# Designing a nanobody against shikimate kinase

The target is bacterial shikimate kinase, an enzyme of the pathway that makes aromatic amino acids. The site spans several helices and loops, where hydrophobic side chains lie among acidic and basic ones.

Target sequence: MKSIFLIGFMGAGKTTVGKFLAEKLRFKLIDTDSSIEIEQGKAITEIFKVDGELAFRDLEVQQLEKLKNSENSVVSTGGGIILRSENCKILKETFSVYLKADFKNIFKRIEEDKTRPLLLTDDPYNTAKDLFESRQDIYESFKYHISTDFKNPSEISDEIISLYKIHVQK

Starting nanobody: QLQLVESGGGLVQAGGSMRLSCAASGSILDYLMGWHRQAPGKQRELVAAILFERTNYDDSVKGRFTISRDNTKNTVYLQMNSLKVEDTAVYYCARVNLDYGGYIYWGQGTQVTVSS

Modelled complex:
């Protein structure tokens, strides 16, 4: 069965929804960032330090190239994966679902991680909002959107499965 | 590799002005850009930051320093006015990746010395 790709801004709930979705479909869960770390034998922060950010972005493209024709998997993507047009092109050839939410709900999840540099600015909410809005045109260009607002992960997963069944019957 | 190259430092009299530049070898558009400084024997501290059009300043420099950027040149500036001896430090440019735990690329630094 064709793999399902989850995209969205930081704090969108990709990992939590991905776990429920993979369990319901009996698919494996793949995290693109974790896969890169395993293959490289080092954390992403070490990749940035030793090899550079461009090297990491190339590894992201290579991961998506390997996964685009994969089967029986839910792929949780990194928050920055849509920033390179090559990745967007690959993802648009897959069954990709944008997990969208009202920014207030996203920010509540962001501020739970006290280590984020956004929280060190004098206006963290509007700083994060500006970043979020700068990416909206890219996210909105994807075919499938599921709102996560006021839904539990099981309900969100059921909506994704419904879209998926229609998509694969074509 | 991303490179950040600072320039514009040097010796200046108290009350004077100086502009620092930081040229990036890649895009700065959706990154948190900043200036930090480190005085002898002290820890590096944030001076000013910019993301898009939003700025932030340490209280000790508010009203005296202005951070700005030129996206077509991938360059960030720090205009420093009414300089004080206490502003003497090595000034570092930083680019922060907000998606990956806040990894920071640092420049090599430029010395600013304010004489009385």
């Amino acid at each position: 069965m064709k793999s399902i790709f989850l995209i969205g801004f930081m704090g969108a709930g990709k990992t939590t929804v991905g776990k429920f979705l993979a369990e319901k479909l009996r698919f494996k869960l793949i995290d693109t960032d974790s896969s890169i770390e395993i293959e490289q034998g080092k954390a992403i922060t070490e990749i940035f330090k030793v090899d550079g950010e461009l090297a990491f972005r190339d590894l992201e493209v290579q991961q998506l190239e390997k996964l685009k024709n994969s089967e029986n998997s839910v792929v949780s993507t990194g928050g920055g994966i849509i920033l390179r047009s090559e990745n967007c092109k690959i993802l648009k050839e897959t069954f990709s679902v944008y997990l969208k939410a009202d920014f207030k709900n996203i920010f509540k999840r962001i501020e739970e991680d006290k280590t984020r540099p956004l929280l060190l600015t004098d206006d963290p909410y509007n700083t994060a909002k500006d970043l979020f809005e700068s990416r909206q045109d890219i996210y909105e260009s994807f075919k499938y959107h599921i709102s996560t607002d006021f839904k539990n992960p099981s309900e969100i997963s059921d909506e994704i499965i419904s879209l998926y069944k229609i998509h694969v019957q074509k | 590799q991303l490179q950040l190259v600072e320039s514009g430092g040097g010796l200046v009299q108290a009350g004077g002005s100086m502009r620092l530049s930081c040229a990036a070898s890649g895009s700065i558009l959706d990154y948190l850009m900043g200036w930090h400084r480190q005085a002898p024997g002290k820890q590096r501290e944030l001076v000013a930051a910019i993301l898009f059009e939003r700025t932030n300043y340490d209280d000790s420099v508010k009203g005296r320093f202005t951070i700005s950027r030129d996206n077509t040149k991938n360059t960030v500036y720090l205009q420093m006015n009414s300089l004080k001896v206490e502003d003497t430090a090595v000034y570092y440019c930083a680019r922060v990746n907000l998606d990956y735990g806040g990894y920071i690329y640092w420049g090599q630094g430029t010395q600013v010395t304010v004489s009385s």

Nothing here is measured in a laboratory: every structure and outcome is computed. Residues are numbered sequentially along each chain, not by an antibody scheme. Each step alters the incumbent, the best design so far. The starting nanobody has no reliable modelled pose, so its contacts are unknown.

## CDR1 and CDR3

Step 1. Do Leu32→Phe in CDR1 and Tyr100→Arg in CDR3 together favour or disfavour binding?

Result: They are predicted to disfavour it. The pose stays uncertain, and neither substitution can be blamed alone.

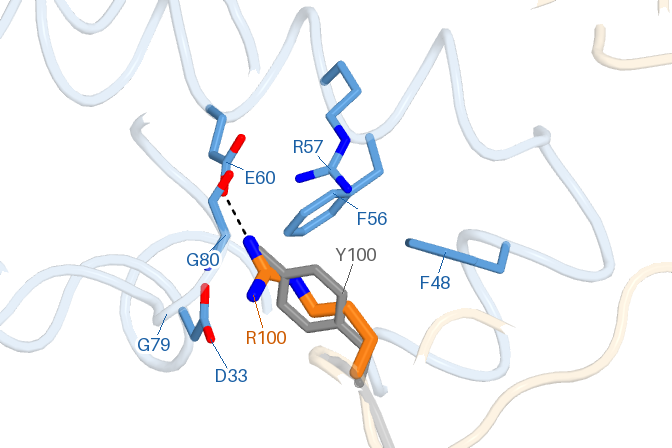
Tyr100→Arg, with the old side chain in grey, the new one in orange, and target residues including Asp33, Phe48 and Glu60 in blue. Throughout, dashed lines are the polar contacts of just the one model drawn; the discussion ignores those that don't recur across predictions.

Step 2. Asn97→Asp turns a neutral CDR3 amide into an acid. Does the variant retain, exceed or fall short of the incumbent's binding?

Result: Its predicted binding falls short, with no dependable contacts to explain why.

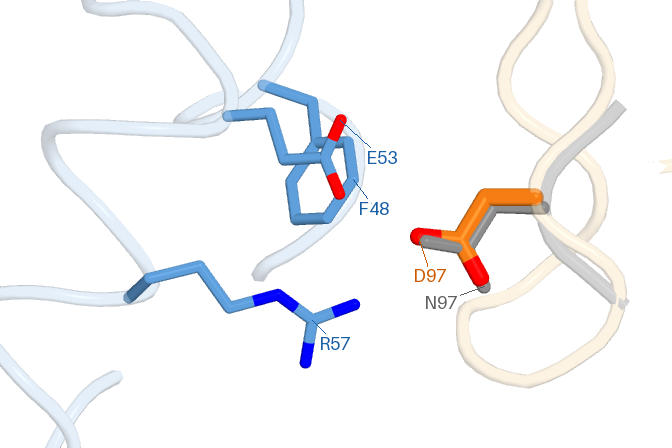
Asn97→Asp with target Phe48, Glu53 and Arg57.

Step 3. Is binding diminished by Tyr100→Val, which trades an aromatic ring for a short branched side chain?

Result: Yes, predicted binding is diminished. The ring or its hydroxyl may matter, but the pose is too doubtful to tell.

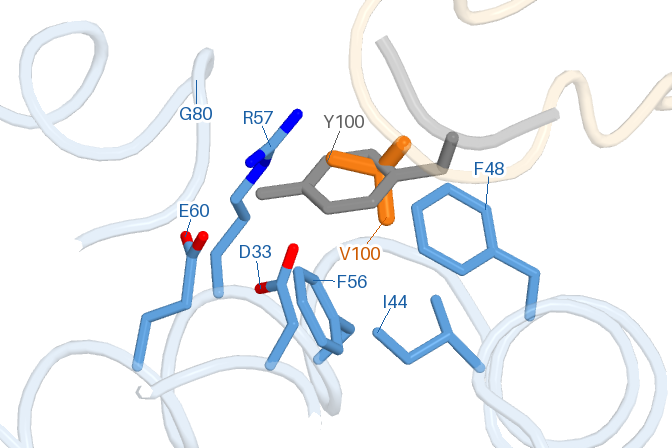
Tyr100→Val with target Asp33, Ile44, Phe48 and Phe56.

## CDR2 and the middle of CDR3

Step 4. Arg54→Ser removes a long, positive side chain from CDR2. Is this a better, worse or equivalent binder?

Result: A worse binder, by prediction. Lost charge or reach is a possible cause.

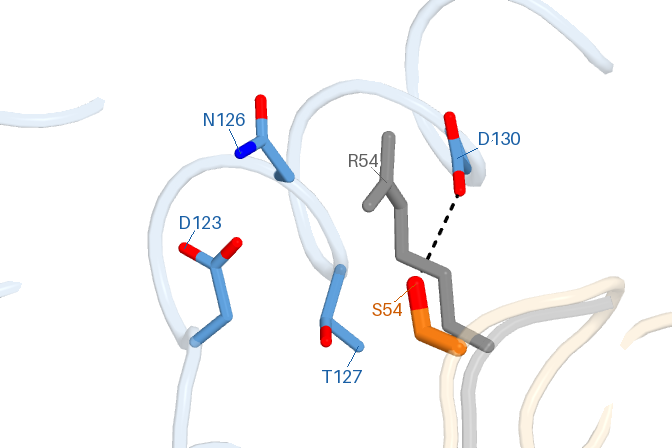
Arg54→Ser with target Asp123, Asn126, Thr127 and Asp130.

Step 5. Asp99→Tyr replaces a small CDR3 acid with a neutral ring. How is the thermodynamic favourability of binding affected?

Result: It is expected to go down. No trustworthy pose shows whether size or charge is responsible.

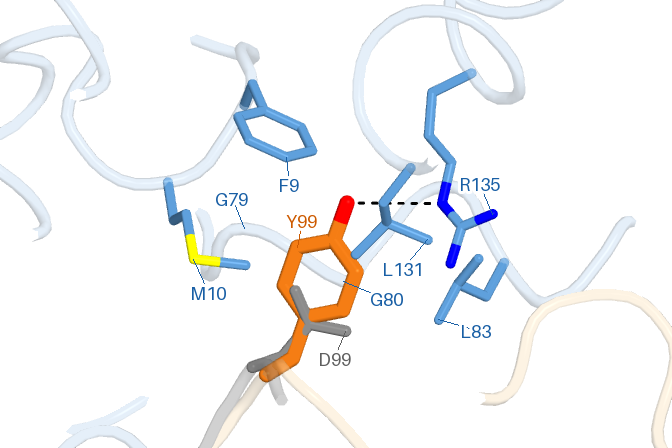
Asp99→Tyr with target Met10, Gly80, Leu131 and Arg135.

Step 6. Does a hydrophobic substitution in CDR2, Arg54→Ile, favour or disfavour binding?

Result: It disfavours modelled binding. Serine and isoleucine both lack arginine's charge and length, which suggests that one or both are useful here.

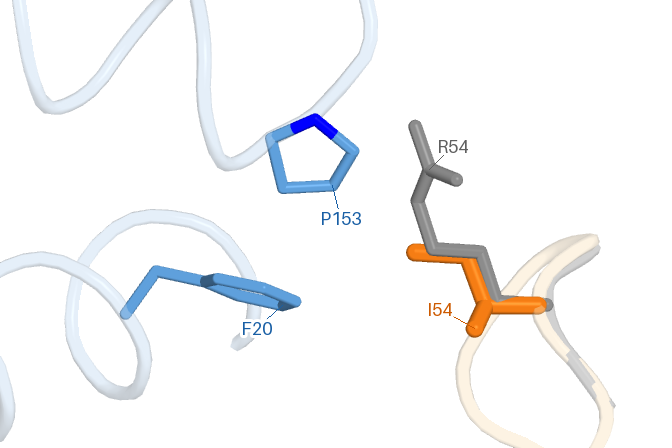
Arg54→Ile, with the old binder overlaid on the new pose and target Phe20 and Pro153 drawn.

## Along the CDR3 loop

Step 7. Asn97→Trp installs a bulky indole. Does binding match, exceed or fall short of the incumbent's?

Result: It is predicted to fall short. The nanobody's placement remains unresolved, as does the cause.

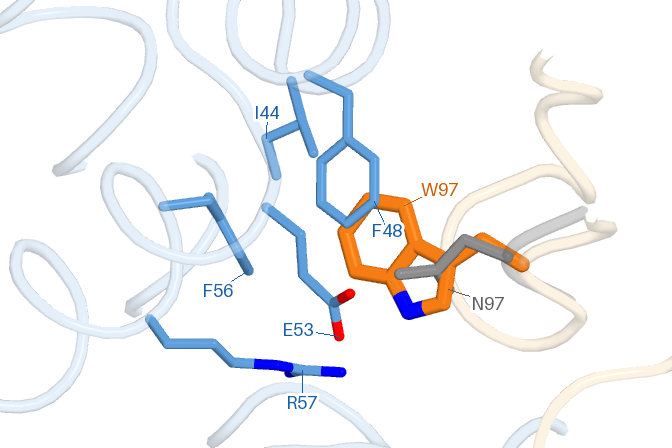
Asn97→Trp with target Phe48, Glu53, Phe56 and Arg57.

Step 8. Arg95→Tyr removes a positive charge at the base of CDR3. Is binding diminished?

Result: Yes, computed binding is diminished. The charge may be useful, though no reliable pose confirms this.

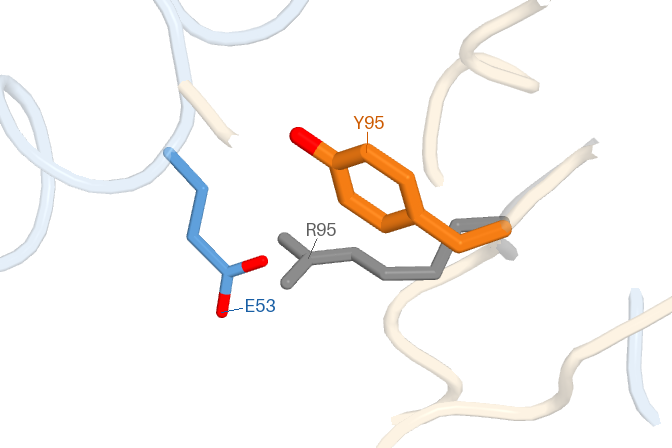
Arg95→Tyr with target Glu53.

Step 9. Tyr100→Phe deletes only a hydroxyl. Is the binder better, worse or equivalent?

Result: Worse, as modelled. An aromatic ring alone seems not to replace tyrosine.

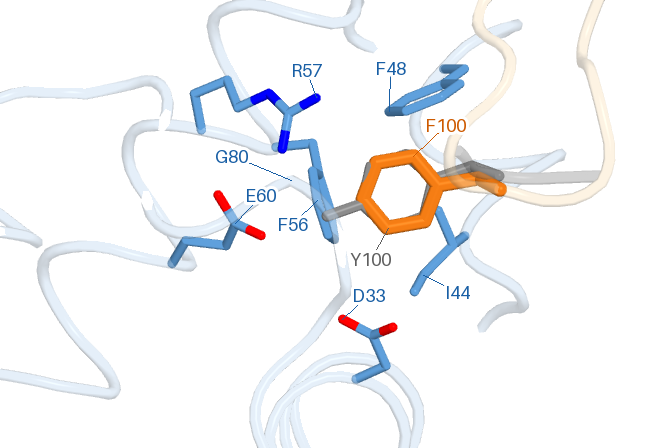
Tyr100→Phe with target Asp33, Phe48, Phe56 and Glu60.

Step 10. What happens to the favourability of binding when Asp99→Trp exchanges the acid for an indole?

Result: It goes down in the prediction. With tyrosine also losing, this position may prefer something small or negative.

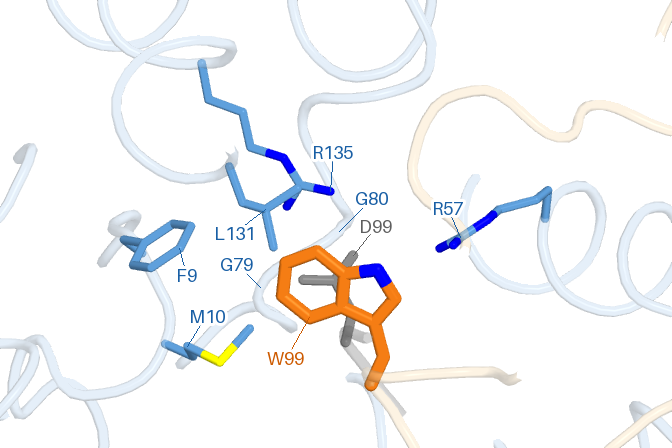
Asp99→Trp with target Met10, Arg57, Gly80 and Arg135.

Step 11. Gly102→Tyr adds a large side chain where there was none. Does it favour or disfavour binding?

Result: It is computed to disfavour binding. Crowding or lost flexibility could be responsible, but the pose is unreliable.

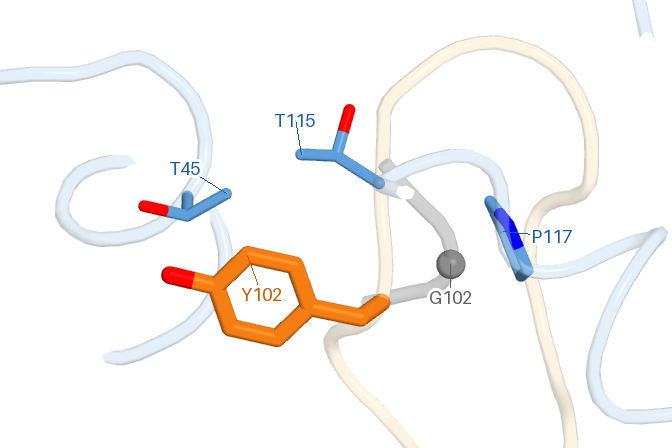
Gly102→Tyr with target Thr45, Thr115 and Pro117.

Step 12. Gly101→Pro replaces the neighbouring glycine with a cyclic residue. Does the variant retain, exceed or fall short of the incumbent's binding?

Result: Its predicted binding far exceeds that of the starting design, and it becomes the incumbent. A credible pose appears, with binder Pro101 resting against target Pro117. Proline restricts the backbone, so it may hold CDR3 in a shape that suits the site while also offering a small nonpolar surface.

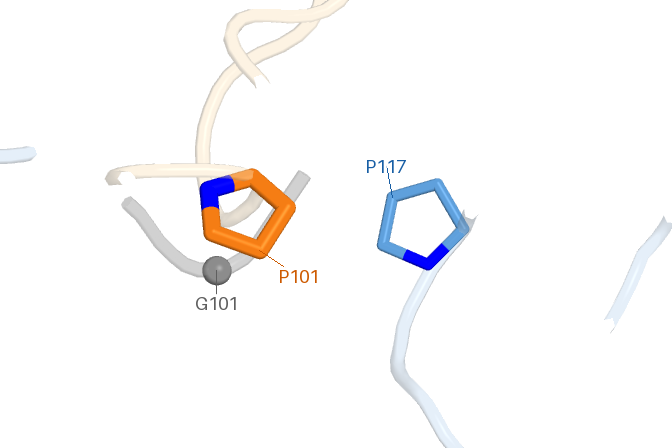
Gly101→Pro with target Pro117.

## Around target Glu53 and Asp122

Step 13. With Pro101 in place, binder Asn97 lies against target Phe48 and Glu53 and hydrogen-bonds to the latter. Is binding diminished by Asn97→Gly?

Result: Yes, predicted binding is greatly diminished, and the pose becomes uncertain again. Glycine gives up the side chain's contacts and probably loosens the loop.

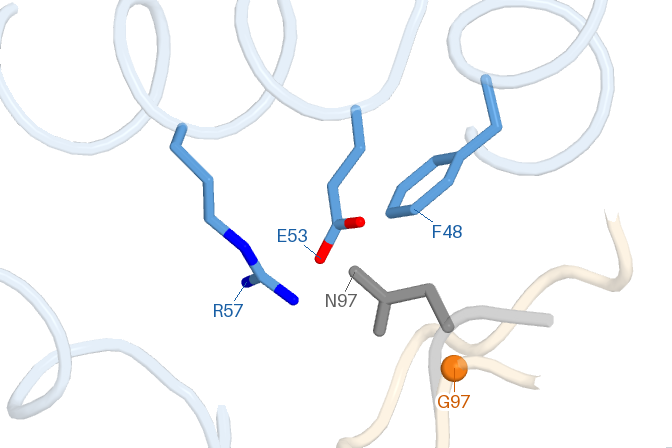
Asn97→Gly with target Phe48, Glu53 and Arg57.

Step 14. In CDR2, Thr55 only grazes target Thr121 and Asp122, while binder Asn97 still meets target Phe48 and Glu53. Do Thr55→Pro and Asn97→Asp together make a better, worse or equivalent binder?

Result: A better binder, by prediction, and both substitutions join the incumbent. Pro55 makes no consistent target contact. Asp97 forms a salt bridge with target Arg57, although it sits near the like charge of target Glu53.

Elsewhere, binder Leu51 now meets target Leu131, and binder Pro101 reaches target Ile44 and Thr45. Binder Arg54 loses its salt bridge to target Asp123 and its hydrogen bond to the backbone of target Asn126, and binder Asn56 leaves target Thr121.

The new salt bridge or a stiffer CDR2 could explain the gain, but neither substitution can take the credit alone. Asn97→Asp loses on the starting design in step 2, so any benefit it brings presumably depends on its surroundings.

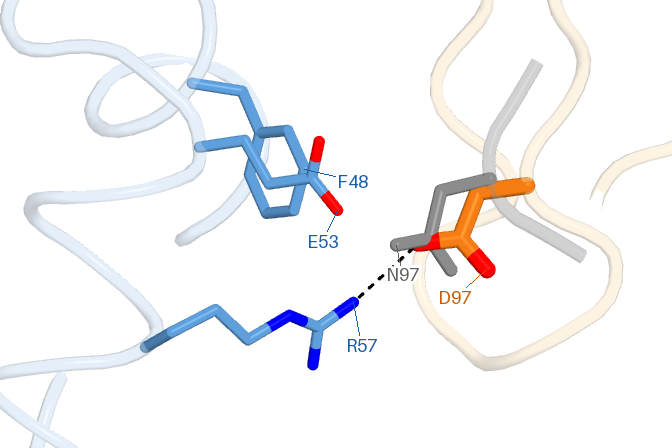
Asn97→Asp with target Phe48, Glu53 and Arg57.

## Around target Ile44 and Phe48

Step 15. Binder Tyr100 now sits against target Asp33 and Ile44. How does Tyr100→Phe affect the favourability of binding in this setting?

Result: It is predicted to go down again. Phe100 touches target Ile44, Phe48 and Phe56 but not Asp33, and binder Asn56 regains target Thr121. Hydrophobic packing apparently cannot make up for the hydroxyl, which every replacement tried at this position lacks.

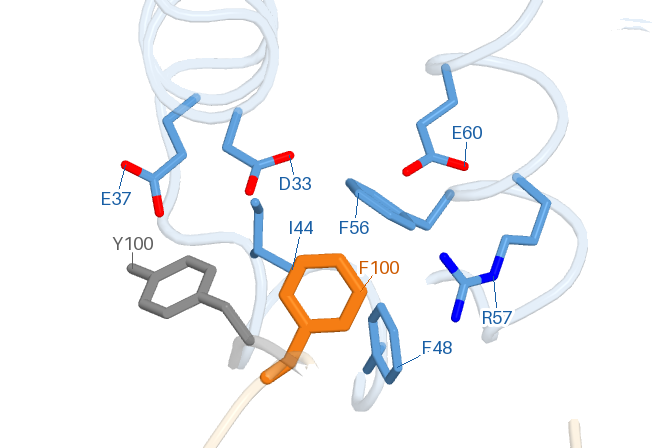
Tyr100→Phe with target Asp33, Ile44, Phe48, Phe56 and Glu60.

Step 16. Tyr103 in CDR3 leans on target Thr45, Phe48 and Lys49. Does Tyr103→Val favour or disfavour binding?

Result: It favours predicted binding and is kept. Val103 still touches target Thr45 and Phe48, but not Lys49. Binder Arg54 recovers its salt bridge with target Asp123 and meets Thr127, binder Asn56 returns to target Thr121, and binder Asp97 is no longer close to target Glu53. In exchange, binder Gln1 loses a hydrogen bond to the backbone of target Lys49, and binder Pro101 leaves target Ile44. The smaller side chain may let the whole nanobody settle more comfortably.

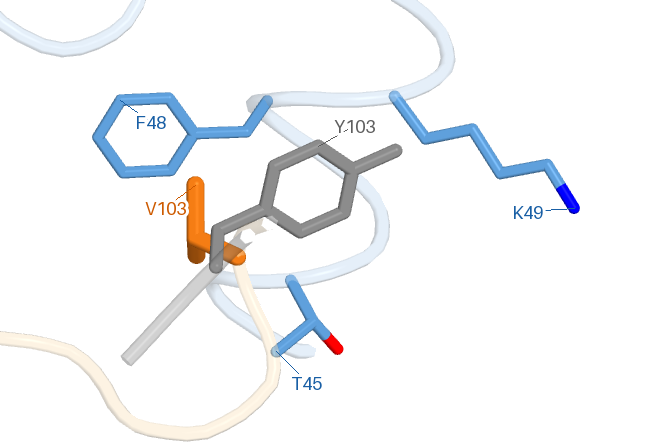
Tyr103→Val with target Thr45, Phe48 and Lys49.

## The whole interface

The best design carries Thr55→Pro, Asn97→Asp, Gly101→Pro and Tyr103→Val. It is predicted to bind far better than the start, with a confidently modelled interface.

Final nanobody: QLQLVESGGGLVQAGGSMRLSCAASGSILDYLMGWHRQAPGKQRELVAAILFERPNYDDSVKGRFTISRDNTKNTVYLQMNSLKVEDTAVYYCARVDLDYPGVIYWGQGTQVTVSS

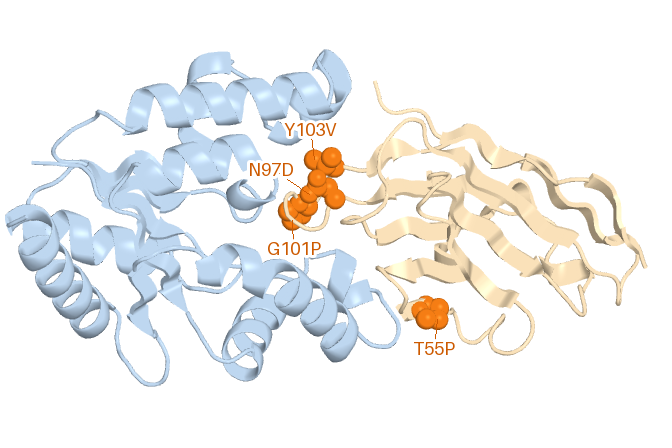
The final complex, with the target in pale blue, the binder in pale orange and the side chains that differ from the start as orange spheres.

The predictions favour a CDR3 with proline at 101, the substitution behind the largest gain. Its partner in the final model is target Thr115 rather than Pro117, which suggests that loop shape matters more than any one contact. Tyrosine suits position 100 because it can serve a mixed pocket, packing against target Ile44, Phe48 and Phe56 while hydrogen-bonding to Asp33 and Glu60.

They also favour matched charges. Binder Asp97 and Asp99 pair with target Arg57 and Arg135, respectively. Binder Arg95 pairs with target Glu53, binder Arg54 with target Asp123 and Asp130, and framework Lys62 with target Asp122.

Nonpolar side chains fill the space between. Binder Val96 and Leu98 cover target Pro117, and binder Leu98 and Phe52 meet target Leu131, although these positions go untested. Beside target Phe48, valine is preferred to tyrosine at binder position 103.

The predictions argue against replacing the binder's Arg54 or Arg95 with neutral residues, removing the Tyr100 hydroxyl, or putting glycine at 97. They also disfavour large aromatics at 97, 99 and 102, though these, like the arginine substitutions, are tried only on the starting design, whose pose is uncertain.